User: The target is the DNA translocase FtsK from Pseudomonas.

Target sequence: MDTNKIREQFEAAFVEEMCRRGGEGFRPSVLYSLSQMRPDGDYQHIIESLAWWAWQASSESVHIDDIKPEVAELMQRIKDQEREQLFRAEGFVRGSGRASISALQRHFKIGYGAACRLMERLELSGVVAAPDADGRRRVLPMVAP

Starting binder: DEEDEEEEFSFEKLMKELLIILIRNPKALEPVKSLVRQLGGSNSYNAMQMLAILDIIAKHVAKKEEEEEQ

Reply: Every structure and outcome here is a prediction, not a laboratory measurement.

User: Does swapping the binder's Q to H at position 38, I to L at 53 and H to N at 60 improve binding?

Reply: No, it is predicted to be on par, so the starting design remains the parent. In helix 3, N60 keeps histidine's contacts with target W55, S58 and S59, while L53 keeps target A51 but loses I47. Position 38 hardly participates either way.

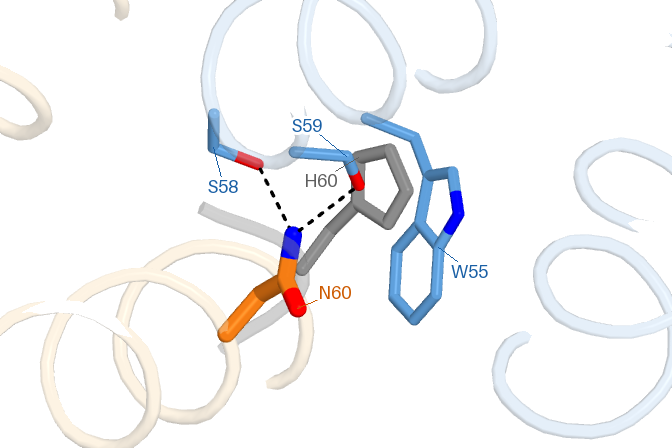
H to N at 60 beside target W55, S58 and S59, with the old side chain gray, the new orange and target residues blue. Throughout, dashed lines are the polar contacts of just the one model drawn; the discussion ignores those that don't recur across predictions.

User: Do I to A at position 23 and L to I at 39 make the binder less effective?

Reply: Yes, predicted binding is weaker, with no reliable placement. Binder I23 rests against target A54, A57 and S58, whereas L39 only grazes target I78, so shortening I23 is the likelier cause.

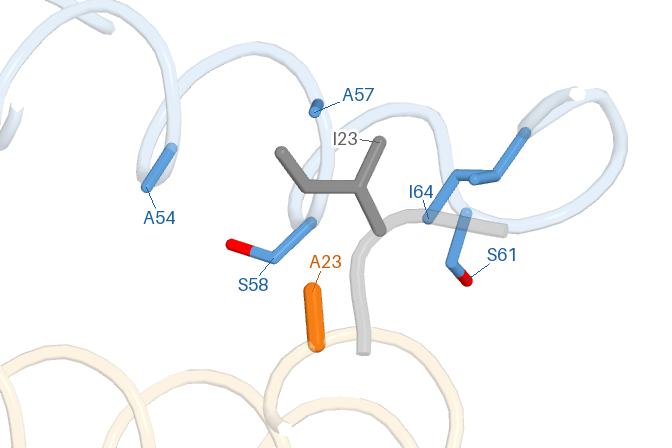
I to A at 23, near target A54, A57 and S58.

User: What is your verdict on Q to N at position 49, A to M at 52 and I to F at 53?

Reply: A predicted hindrance. The parent's residues fit against target M18, R21, I47 and A51. This design finds no convincing fit, perhaps because two larger side chains crowd that surface.

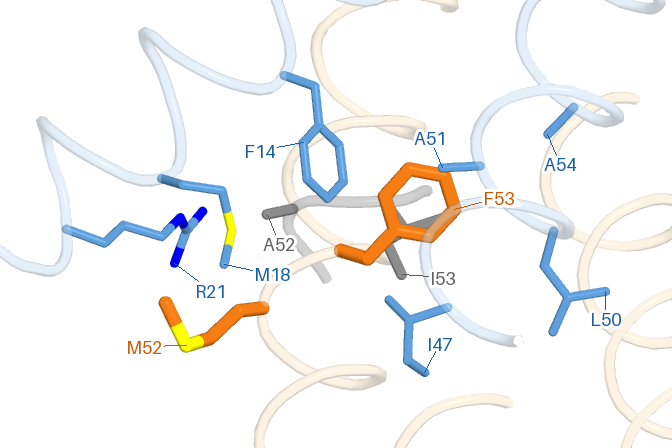
I to F at 53 and A to M at 52, near target M18, R21, I47 and A51.

User: Is the effect of I to P at position 56 positive, negative or null?

Reply: Negative for predicted affinity, and the binding mode becomes uncertain. Isoleucine contacts target F14, E17 and W55; proline probably sacrifices that packing and distorts helix 3.

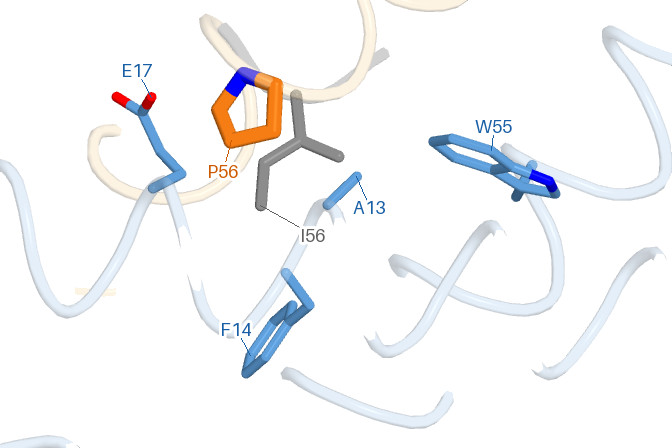
I to P at 56, overlaid on the parent's pose near target F14, E17 and W55.

User: Is binding diminished by G to L at position 41, Q to I at 49 and K to T at 64?

Reply: Yes, in the prediction, which cannot place this design reliably. Binder G41 lies in a loop without steady target contact, Q49 meets target I47, and K64 hydrogen-bonds to the target backbone at S58 and S59. Any of these swaps could be responsible.

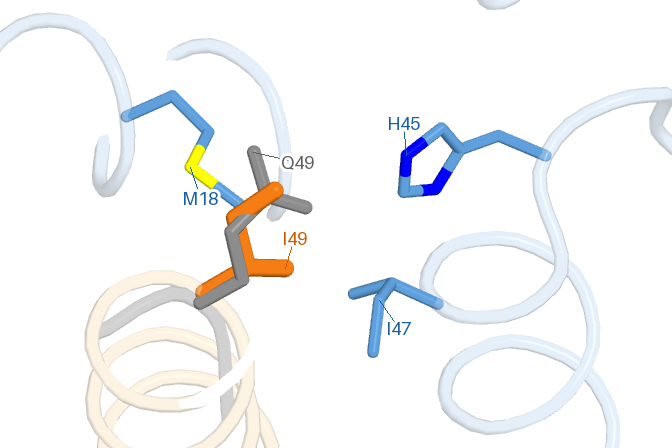
Q to I at 49, overlaid on the parent's pose near target M18, H45 and I47.

User: Would K to L at position 16 and R to K at 24 loosen the binder's hold?

Reply: No, the modelled hold tightens, and this design becomes the parent. In helix 1, L16 keeps target L50 and W53 and adds L74, M75 and I78 as the binder shifts. K24 only brushes target I64, where arginine packs. Leucine plausibly suits its greasy surroundings better than lysine, though neither swap is tested alone.

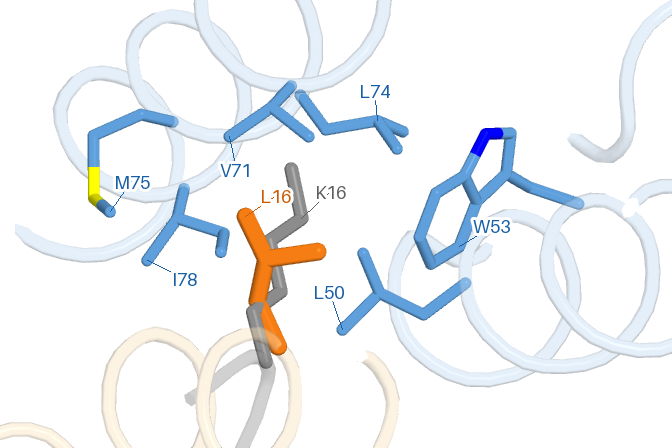
K to L at 16 among target L50, W53, L74, M75 and I78, with the old binder overlaid on the new pose.

User: Is L to F at position 16 an improvement over this parent?

Reply: No, it is a large predicted step backward, with no dependable pose. The space leucine fills between target L50, W53, L74, M75 and I78 seems too tight for a rigid ring.

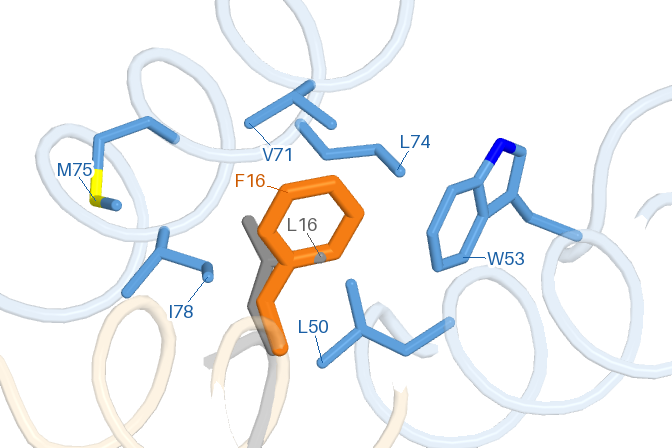
L to F at 16, overlaid on the parent's pose near target L50, W53 and L74.

User: Do F to Y at position 9, Q to F at 49 and H to G at 60 render the binder less effective?

Reply: Yes, far less effective as modelled, and its placement is unclear. The original residues meet target R117, then M18 and I47, then W55, S58 and S59, respectively. Glycine may forfeit contacts and weaken helix 3, while F49 may crowd the interface.

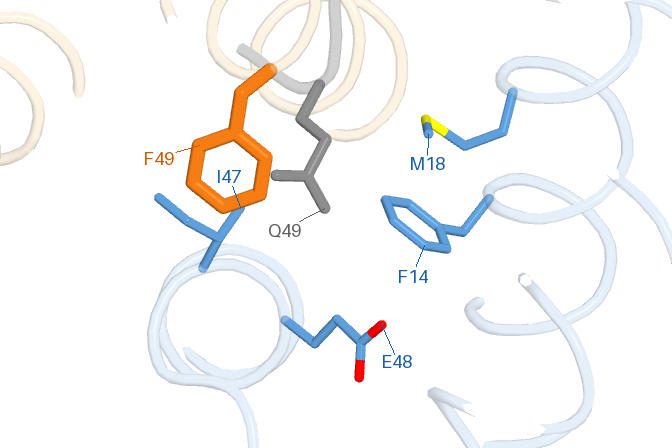
Q to F at 49, overlaid on the parent's pose near target M18, I47 and E48.

User: Is M to F at position 15 a help, a hindrance or neither?

Reply: A large predicted help, making this the new parent. This helix 1 side chain moves from target L50 to I47, while binder K59 loses its salt bridge to target E17. The ring may cover the hydrophobic surface better, but the contacts hardly explain so large a gain.

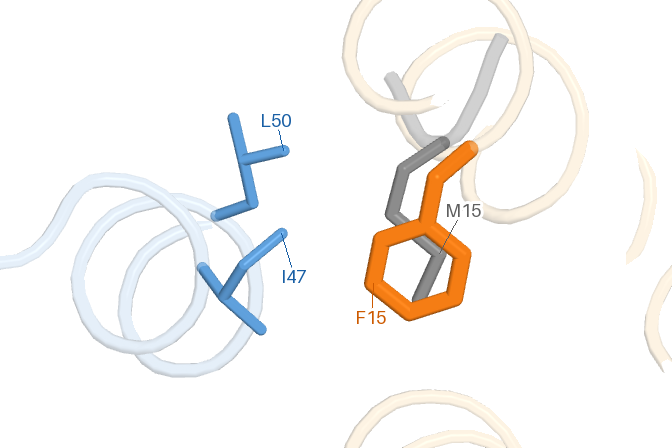
M to F at 15, beside target I47 and L50.

User: What effect do E to Q at position 7, E to L at 12 and E to D at 17 have on affinity?

Reply: Essentially none is predicted, so the parent stays. Binder L12 removes a negative charge near target E82 and adds target I46 and I47, but binder F15 loses I47, possibly cancelling the benefit. Binder positions 7 and 17 make little or no contact.

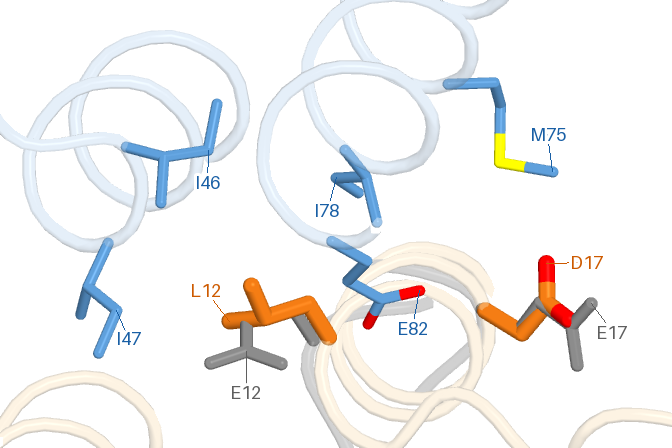
E to L at 12 and E to D at 17, near target I46, I47, M75 and E82.

User: Is binding diminished by A to E at position 28, Q to R at 49 and K to R at 59?

Reply: No, predicted binding is enhanced, and all three swaps carry forward. Previously without steady contacts, binder positions 28 and 59 form salt bridges with target K79 and E17, respectively. R49 keeps glutamine's packing against target M18 and I47 while pairing with E48. Complementary charges probably help, though the binder also shifts and no single swap can take the credit.

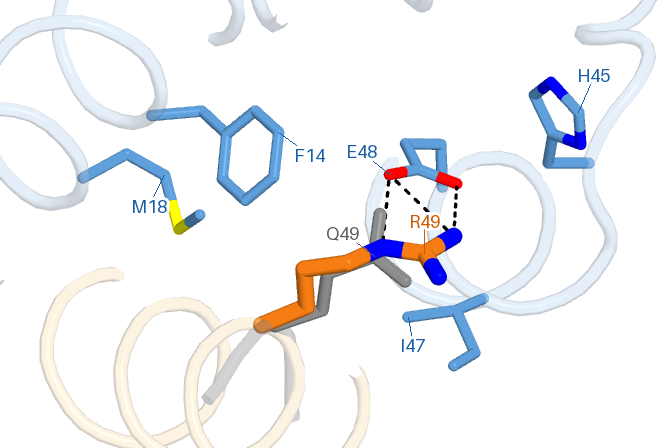
Q to R at 49 near target M18, I47 and E48, with the old binder overlaid on the new pose.

User: Would you expect H to M at position 60 and E to H at 68 to loosen the hold?

Reply: Yes, the computed hold loosens. M60 still touches target W55 but loses histidine's hydrogen bond to S59, while binder position 68 stays unengaged. The earlier design with asparagine keeps that bond and holds level, suggesting it matters.

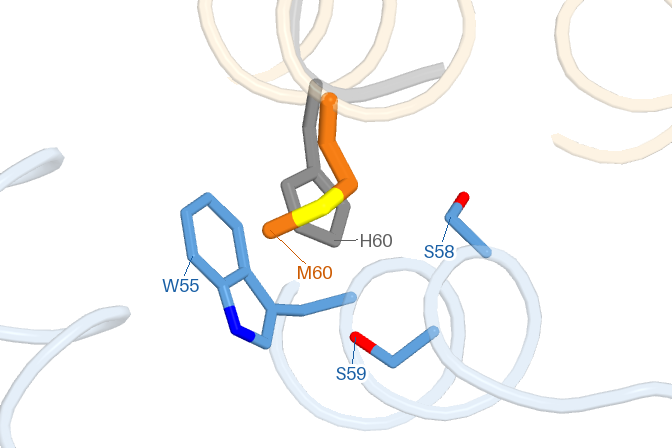
H to M at 60, beside target W55, S58 and S59.

User: Do L to A at position 35, M to Q at 48 and M to I at 50 improve on the parent?

Reply: No, they are a predicted step backward. In helix 2, A35 trades target L74 and I78 for M75. Q48 gives up target M18 and F26 and only skims R21, while I50 retains target I47. Reduced hydrophobic coverage is a likely explanation.

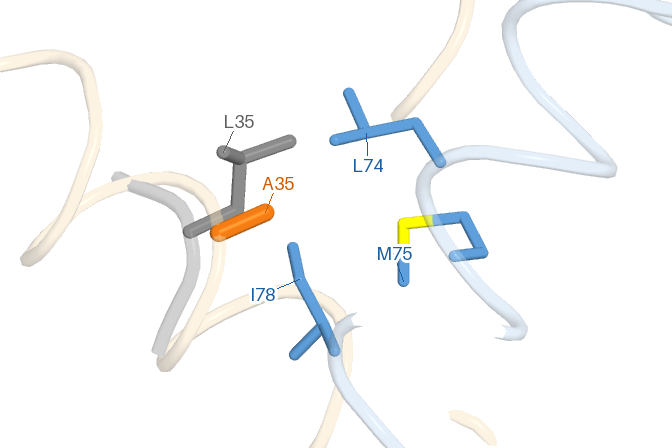
L to A at 35, beside target L74, M75 and I78.

User: Is the binder less effective with L to K at position 18, P to F at 31 and L to Y at 51?

Reply: Yes, predicted binding is far weaker, with no trustworthy arrangement. In the parent, L18 grazes target M75, P31 leans on target K79, and L51's backbone hydrogen-bonds to target R21. These modest contacts leave the drop unexplained; the binder's own fold may suffer.

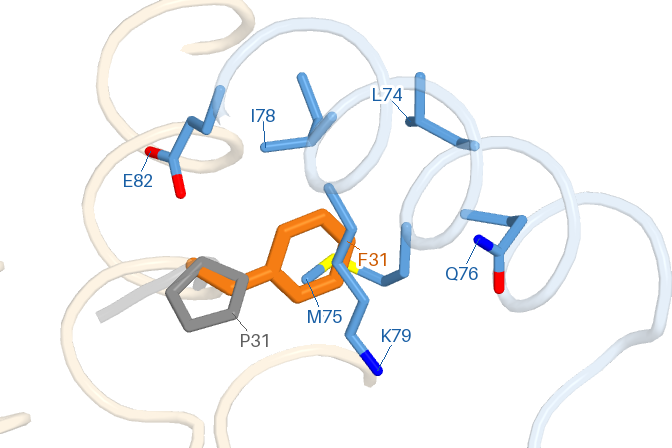
P to F at 31, overlaid on the parent's pose near target M75, I78 and K79.

User: How do you judge E to D at position 30, L to H at 35 and N to Q at 46?

Reply: A hindrance to modelled binding. H35 keeps target I78 but loses L74, D30 drops a faint contact with target E82, and Q46 retains target I47. Like the design with alanine at 35, this suggests leucine's reach to L74 is useful.

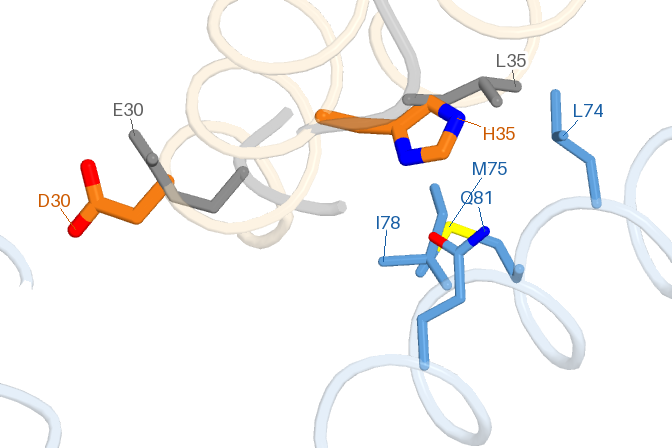
L to H at 35 and E to D at 30, with target L74, M75, I78 and Q81.

User: Are I to L at position 56 and K to Q at 64 positive, negative or null for affinity?

Reply: Negative, as computed. L56 keeps most of isoleucine's neighbors but loses target F10, and Q64 loses the hydrogen bond to target S59's backbone. Either the altered branching or the missing bond could matter.

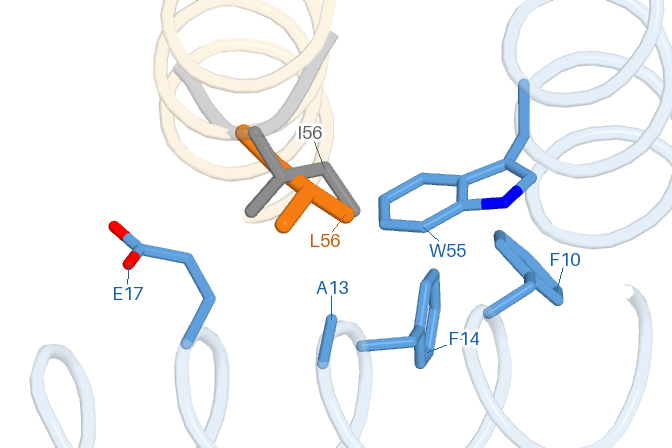
I to L at 56, among target F10, A13, F14, E17 and W55.

User: Do E to H at position 30, P to D at 31 and E to K at 68 diminish binding?

Reply: No, predicted binding is about the same, and the parent stays. H30 hydrogen-bonds to target E82 and R121, and binder K68 to target S61, where the glutamates contribute little. D31 keeps proline's contact with target K79 but puts negative charge near E82, perhaps offsetting those gains.

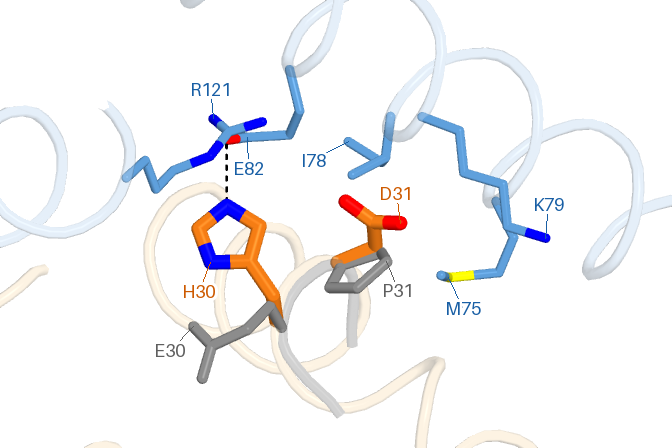
P to D at 31 and E to H at 30, near target K79, E82 and R121.

User: Which design is best overall, and what does this target want?

Reply: The design carrying F15, L16, K24, E28, R49 and R59 is best, with far better predicted binding than the start.

Its sequence: DEEDEEEEFSFEKLFLELLIILIKNPKELEPVKSLVRQLGGSNSYNAMRMLAILDIIARHVAKKEEEEEQ

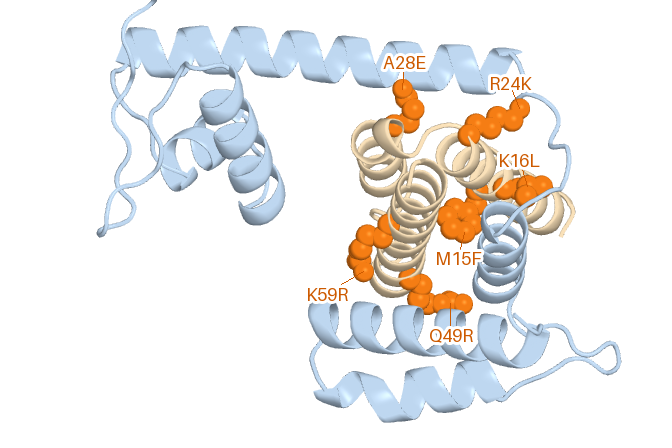
The final complex, with the target pale blue, the binder pale orange and side chains changed from the start as orange spheres.

The predictions favor closely fitted hydrophobic side chains. In helix 1, that means phenylalanine at 15, which meets target L50 in the final pose, and leucine at 16, against target L50 and W53. Grouped swaps also support keeping binder I23, L35, M48 and I56, the last beside target F10, F14 and W55.

Around this core, they favor complementary charges, with binder E28, R49 and R59 facing target K79, E48 and E17, and a side chain at 60 that can hydrogen-bond to target S59. Extra polar contacts do not guarantee a gain.

They disfavor phenylalanine at 16 and proline at 56 and, less certainly, extra bulk at 52 and 53, alanine at 23 or 35, and polar replacements at 35 or 48.